The starting design was a nanobody (VHH) modelled against a DUF6894 domain-containing protein from Alphaproteobacteria.

Target sequence: MPRYYFRLTDGKQVFNNHKGIDLAGPAAAREDAVAFARSLAQGAVMPGFNWSGWLVSITDEHGRQVDEVPIDAVG

Starting design: EVQLVESGGGLVQPGGSLRLSCAASGRTDSIGFMAWFRQAPGQEREFVAGIIVSLGLSLYADSVRGRFTNSRDNSKNTLYLQMNSLRAEDTAVYYCAAAVEVDPDELKRADYYDYWGQGTLVTVSS

Modelled complex:
């Protein structure tokens, strides 16, 4: 299975997990990113934080951006 | 209360590696973010790296990106810092710190953090 890396970013700071996760393809990766972004928008971790300008970014094992999900667009 | 205890510091040659540990105890379920800061003599404490505990996502200072790696043992409430390709300018006392809340705009400021360890000395010298 291809490996994908999820990043949380405002364009200046990047929070990442260097382990990644194996998923069936880009559509599965986007589905997971949308769920993650929705969880953040609902205040699961940082309640009340203004997510304007923040993205969940998906990259592949070659470091190329596969997709991005604006956090304020899912909530 | 939360207690933080660092270990793993020592003397190492340039280009070498060390692994630091920070063991957290007490009310650790309240911790949102754990971080490493360092302080060289005559300098202010400087953010090195940190991790959002619930998400496992790490933030690094530009000066250490690609050389240092955070990781956390899910079962032990222990934060690790793997330090590779060490340079003389990495010489400092390294402190573990913890914050209850996570505000991405505040995480590089030392005065944001609620709990601090005692520090562990890292010396990079030939």
């Amino acid at each position: 299975m291809p490996r994908y890396y999820f990043r949380l970013t405002d364009g200046k700071q990047v929070f990442n997990n260097h382990k990644g996760i194996d998923l069936a393809g880009p559509a599965a990766a986007r589905e997971d990113a949308v769920a993650f972004a929705r969880s953040l928008a609902q205040g699961a971790v940082m309640p009340g934080f203004n997510w304007s300008g923040w993205l969940v970014s998906i990259t592949d094992e070659h470091g190329r951006q596969v997709d991005e999900v604006p956090i304020d667009a899912v909530g | 209360e939360v207690q933080l205890v660092e270990s793993g510091g020592g003397l190492v040659q340039p280009g070498g590696s060390l692994r630091l540990s920070c063991a957290a105890s007490g009310r650790t379920d309240s911790i949102g973010f754990m971080a490493w800061f360092r302080q060289a003599p005559g300098q202010e404490r400087e953010f090195v790296a940190g991790i959002i505990v619930s998400l496992g996502l790490s933030l690094y200072a530009d000066s250490v990106r690609g050389r240092f790696t955070n990781s956390r043992d899910n079962s032990k409430n222990t934060l690790y810092l793997q330090m590779n390709s060490l340079r003389a300018e990495d010489t400092a006392v390294y402190y573990c710190a913890a914050a209850v809340e996570v505000d991405p705009d505040e995480l590089k400021r030392a005065d944001y953090y609620d709990y601090w360890g005692q520090g562990t000395l890292v010396t990079v010298s030939s």

Residues are numbered sequentially along each chain, not by an antibody scheme. In CDR2 of the binder, L55 and L57 lay against target helix residue F36, and S58 paired its backbone with target strand residue N16. In CDR3, P104 sat among target F15, M46, F49 and W54. Binder I52, L57, L59 and L107 also converged on target F15. Every structure and binding outcome here was computed, and none came from measurement. Each step substituted binder residues in the baseline, the best design up to that point.

## Step 1: L55W and D103N

L55 had rested on target F36 and V45, and D103 in CDR3 had grazed target F49. The pair was a large predicted loss for binding. The variant had no reliable placement on the target. Tryptophan may have been too bulky beside the helix, although the substitutions were not separated.

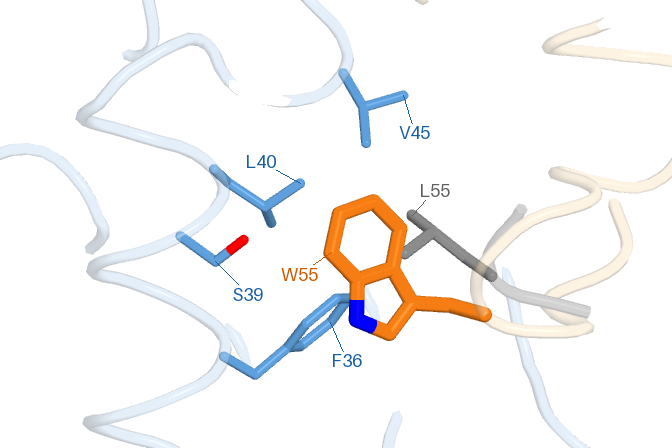
L55W beside target F36, S39, L40 and V45, with the old side chain gray, the new one orange and target residues blue. Here and below, any dashes link polar atoms that lie close in one sampled model; the text follows the consensus of the predictions, so the two can differ.

## Step 2: S58E and P104W

S58 had bonded to the backbone of target N16. P104 had contacted target F15, M46, F49 and W54, with a backbone hydrogen bond to target Q13. The computed outcome was a large loss of binding, with no dependable bound structure. Crowding by tryptophan or the new charge beside the backbone pairing could have been responsible.

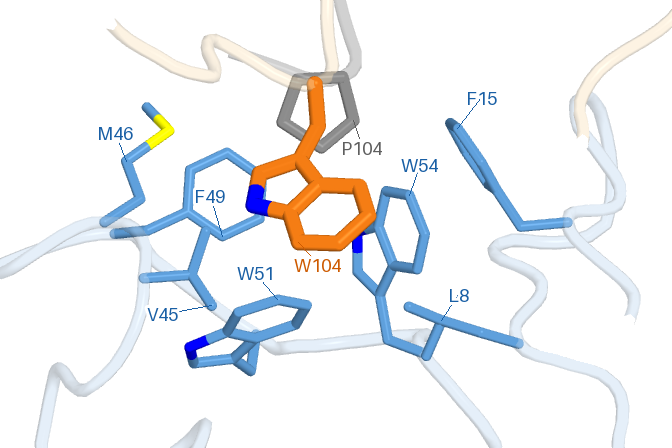
P104W among target F15, M46, F49, W51 and W54.

## Step 3: I52Y and L57Y

In CDR2, I52 had touched target F15, while L57 had reached target L8, F15, N16, N17 and F36. The variant was predicted to bind far less strongly than the baseline. Its position was uncertain, perhaps because two phenolic rings could not fit where smaller aliphatic groups had sat.

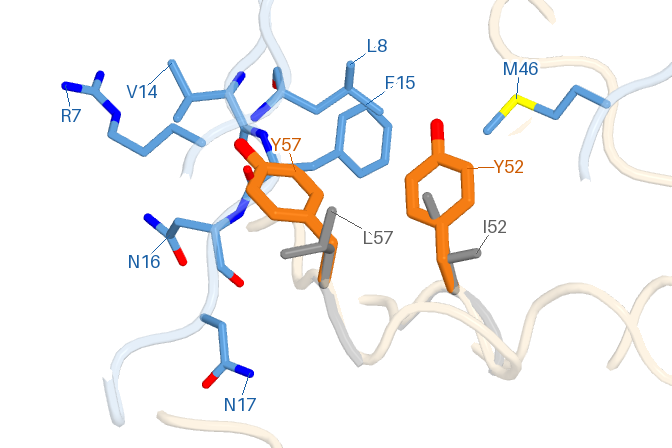
L57Y and I52Y, overlaid on the earlier design's pose, near target L8, F15, N16, N17 and M46.

## Step 4: F33L and P104F

F33 in CDR1 had only brushed target F15, whereas P104 had occupied the target's aromatic cluster. Carrying both substitutions, the nanobody was expected to be a much weaker binder. No trustworthy complex emerged. A second loss with an aromatic residue at 104 suggested limited room there, without excluding an effect of F33L.

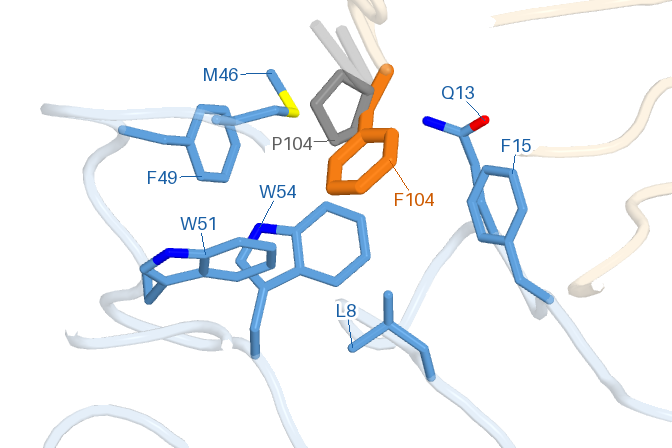
P104F with target Q13, F15, M46, F49 and W54.

## Step 5: I52A and P104G

I52 and P104 had both covered target F15, the proline also meeting target M46, F49 and W54. These substitutions within the binding loops strongly disfavored modelled binding, and the docking was unresolved. Both removed nonpolar surface, and glycine may also have loosened a loop that proline had restrained.

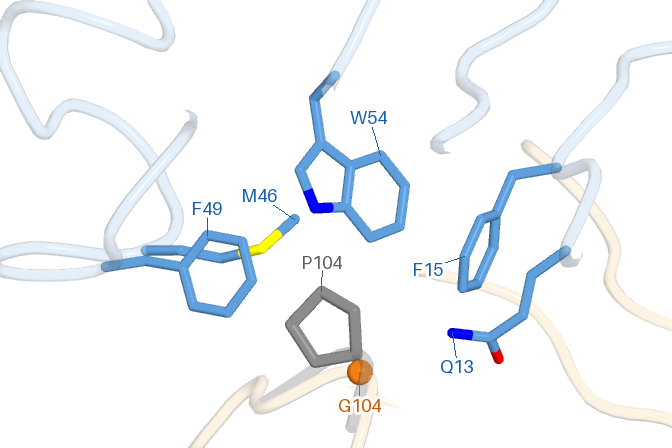
P104G, superimposed on the earlier design's pose, with target Q13, F15, M46, F49 and W54.

## Step 6: D103N and D105N

In CDR3, D103 had skimmed target F49, and D105 had lain near the like charge of target D10. Applied to the baseline, the substitutions favored predicted binding, and both were carried forward. N105 now lay against target F49, while N103 remained marginal. Exchanging carboxylates for neutral amides of similar size plausibly eased repulsion and suited the aromatic surface. The result also made L55W the likelier cause of the loss in step 1.

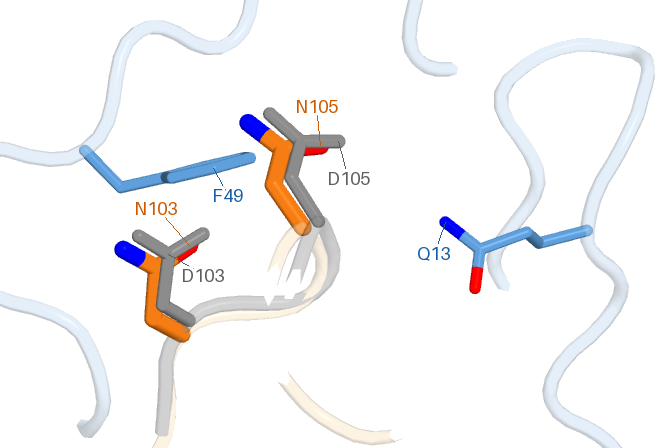
D105N and D103N near target Q13 and F49.

## Step 7: V102P and P104L

V102 in CDR3 had leaned on target M46, and P104 had filled the adjoining aromatic cluster. The combination was a loss for computed binding. P102 retained target M46, and L104 kept all of the proline's contacts while adding target W51. The contacts therefore did not explain the loss; moving the proline may have strained the loop.

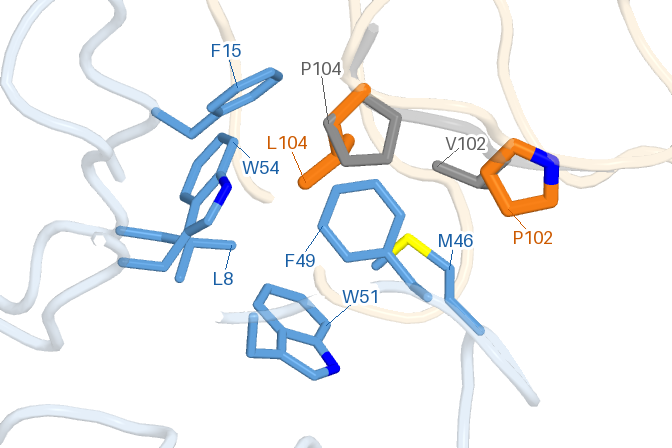
P104L and V102P with target F15, M46, F49, W51 and W54.

## Step 8: L57M and N103Y

L57 had bridged target strand residues L8 and F15 to N17 and target helix residue F36. N103 had lightly touched target F49. The predicted outcome was a large loss of binding. With no credible bound arrangement, this step alone could not distinguish the effect of the flexible methionine from that of the bulky tyrosine.

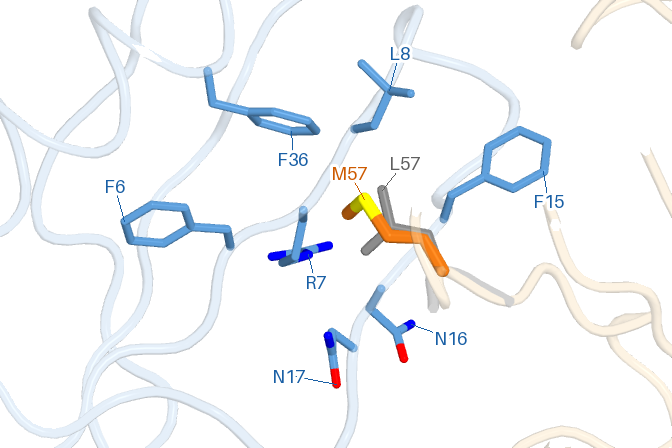
L57M among target R7, L8, F15, N16, N17 and F36.

## Step 9: L57M

L57, which had contacted target L8, F15, N16, N17 and F36, was now replaced alone. The variant was modelled to bind more strongly than the baseline and took its place. M57 gained target R7, gave up target N17 and kept the rest. Its unbranched chain probably adapted better to the space between strands and helix. The loss in step 8 thus pointed to N103Y, at least alongside M57.

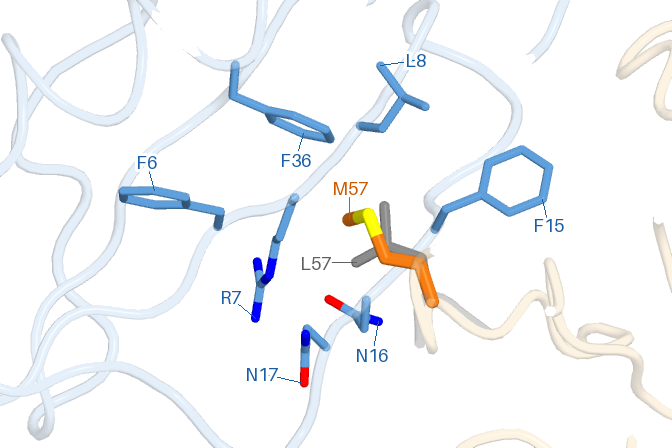
L57M with target F6, R7, L8, F15, N16, N17 and F36.

## Step 10: M57A and S58K

M57 had contacted target R7, L8, F15, N16 and F36, next to the backbone bond between S58 and target N16. With these substitutions, the nanobody was predicted to be a far weaker binder, and it could not be placed reliably. Alanine probably left the methionine's space unfilled, although the lysine may have contributed.

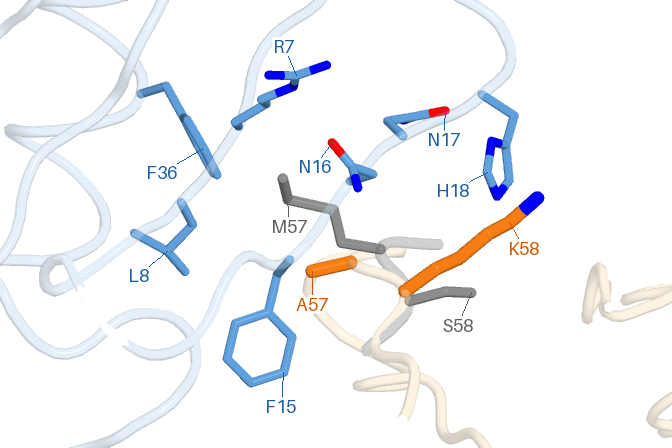
M57A and S58K, overlaid on the earlier design's pose, with target R7, L8, F15, N16, H18 and F36.

## Step 11: S54R and V102A

S54 in CDR2 had just reached target V45, and V102 had rested on target M46. These interface substitutions strongly disfavored computed binding. R54 brushed target A44 and V45, and A102 still met target M46. Elsewhere, binder L55 gained target L40, and binder T69 replaced Y60 against target H18. Thinner coverage of the methionine or a shifted seating may have underlain the loss.

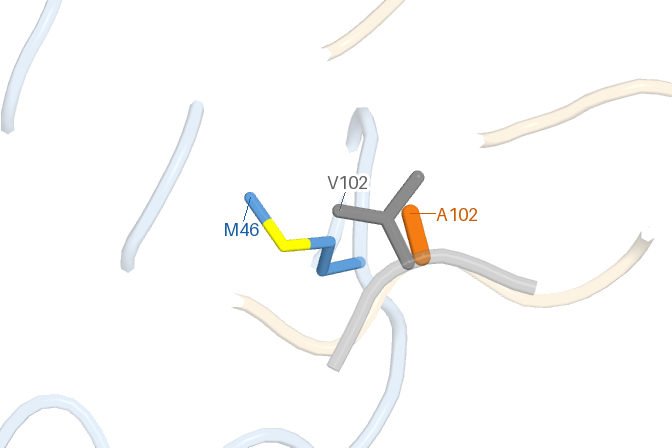
V102A beside target M46.

## Step 12: L107F

L107 in CDR3 had lain against target F15. Applied to the baseline, the substitution heavily disfavored predicted binding. F107 kept that contact and binder V102 gained target V45, so the contacts offered no clear cause. A rigid ring may have fitted less well than leucine among the side chains surrounding target F15.

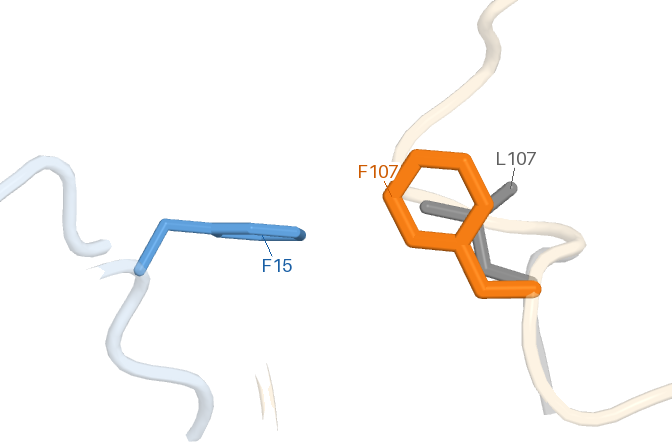
L107F beside target F15.

## Step 13: L59T and N105M

In the baseline, L59 in CDR2 had covered target Q13 and F15, and N105 had met target F49. The pair was a large loss for modelled binding. T59 retained target F15 and hydrogen-bonded to the backbone of target V14, while M105 stayed on target F49. Binder F33 gained target F15, but binder Y60 lost target H18. The new bond may not have repaid the lost leucine surface, though neither substitution was tested alone.

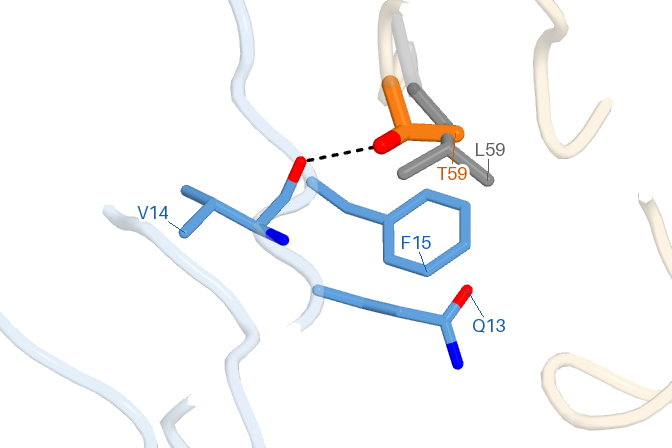
L59T with target Q13, V14 and F15.

## Step 14: I52W and S58V

I52 had contacted target F15, and S58 had paired with target N16. The expected outcome was a large loss of binding. W52 spread across target L8, F15, V45 and M46, V58 kept the backbone bond and added target H18, and binder M57 gained target N17. The wider contacts did not account for the result; the added bulk possibly distorted an already close fit.

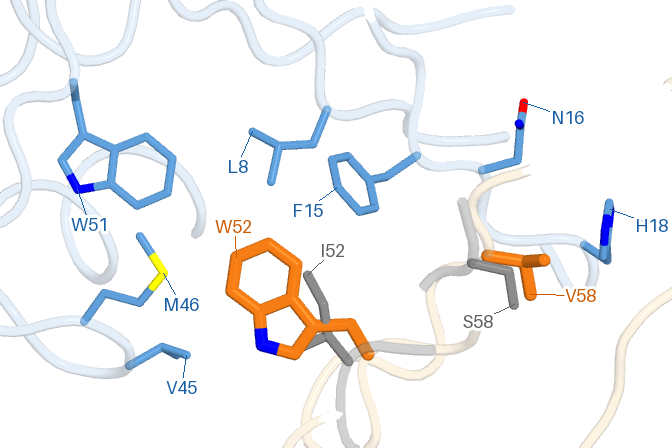
I52W and S58V with target L8, F15, N16, H18, V45 and M46.

## Step 15: L55I

L55 had sat against target F36 and V45. The variant was computed to bind less strongly than the baseline. I55 had the same partners, so the difference presumably lay in shape: isoleucine branches nearer the backbone and may have matched this surface less closely.

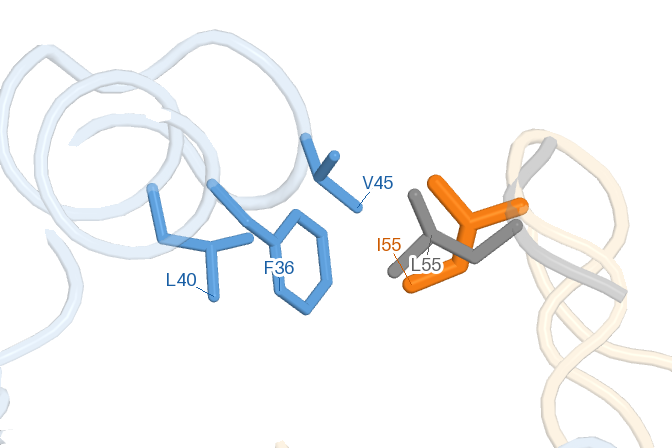
L55I beside target F36, L40 and V45.

## Step 16: G56D and E101N

G56 in CDR2 had made glancing contact with target N16 and N17, and E101 in CDR3 had no persistent partner. Carrying both substitutions, the nanobody was predicted to be a stronger binder and became the baseline. D56 formed a salt bridge with target K19 and a backbone hydrogen bond to target N17. N101 still lacked a steady contact. Either the new polar interactions or the removal of another CDR3 negative charge could have helped.

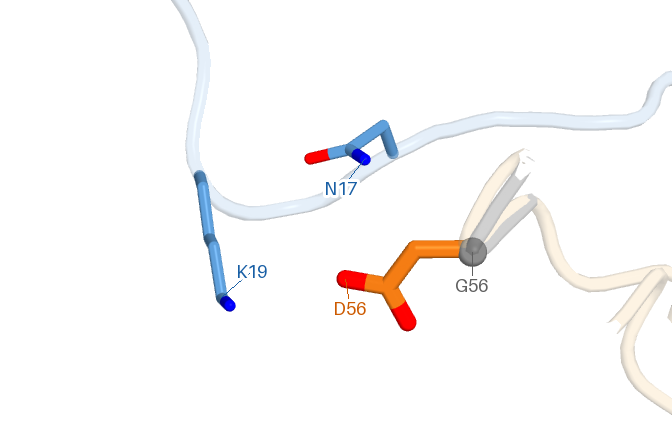
G56D with target N17 and K19.

## Step 17: S54R

S54 had only grazed target V45. This substitution at the interface edge had an essentially neutral influence on predicted binding and was not retained. R54 lay more fully against target V45, apparently to little benefit. This tolerance made V102A the likelier source of the loss in step 11, although the baseline had since changed.

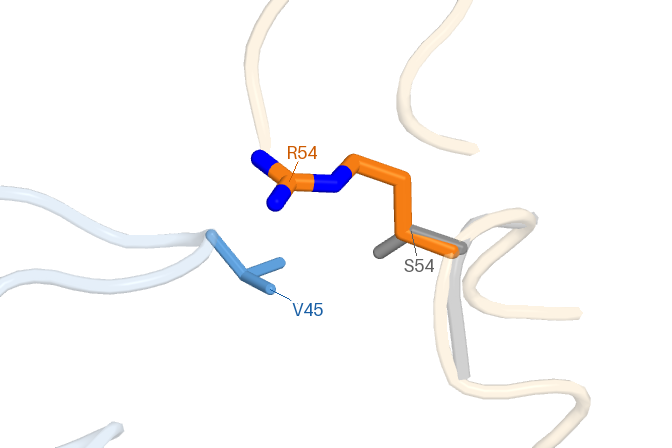
S54R beside target V45.

## Step 18: S54R and D56G

S54 had skimmed target V45, and D56 had bonded to target N17 and K19. Applied to the baseline, the pair was roughly binding-neutral in the model and was not kept. R54 again rested on target V45, while G56 returned to slight contact with target N16 and N17. The salt bridge thus seemed dispensable, suggesting that E101N contributed in step 16, unless the arginine compensated here.

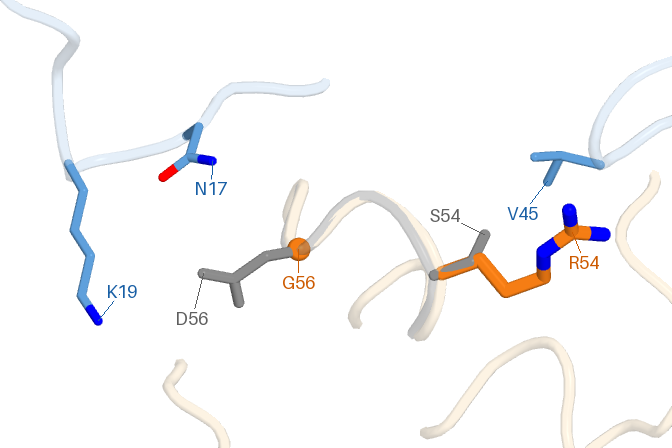
D56G and S54R with target N17, K19 and V45.

## The final design and the target's preferences

The best design came from step 16 and carried G56D, L57M, E101N, D103N and D105N. It was predicted to bind far better than the start, with a confidently modelled interface.

Final design: EVQLVESGGGLVQPGGSLRLSCAASGRTDSIGFMAWFRQAPGQEREFVAGIIVSLDMSLYADSVRGRFTNSRDNSKNTLYLQMNSLRAEDTAVYYCAAAVNVNPNELKRADYYDYWGQGTLVTVSS

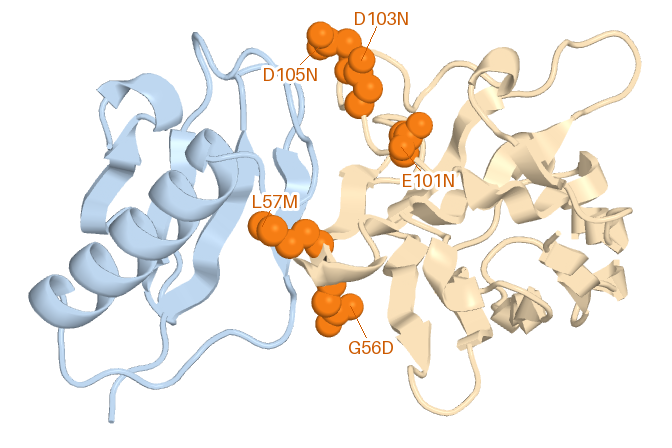
The whole final complex, with the target pale blue, the binder pale orange and side chains that differ from the start as orange spheres.

The predictions favored enclosing target F15 with moderately sized nonpolar side chains: binder I52, M57, L59, P104 and L107. Single substitutions supported methionine over leucine at 57, leucine over phenylalanine at 107, and leucine over isoleucine at 55, facing target F36 and V45. Valine at 102, on target M46, and proline at 104, in the aromatic cluster, appeared worth keeping, although they were only changed in pairs.

Around this core, the favored design bonded S58 to the backbone of target N16 and framework Y60 to target H18. It had neutral amides in place of acids at 101, 103 and 105, the last two lying against target F49. Position 54 accepted serine or arginine, and the salt bridge from D56 to target K19 seemed optional. The predictions argued against introducing large aromatic residues at the interface, trimming core side chains to alanine or glycine, and placing negative charge near target D10. Additional contacts alone did not signal better predicted binding.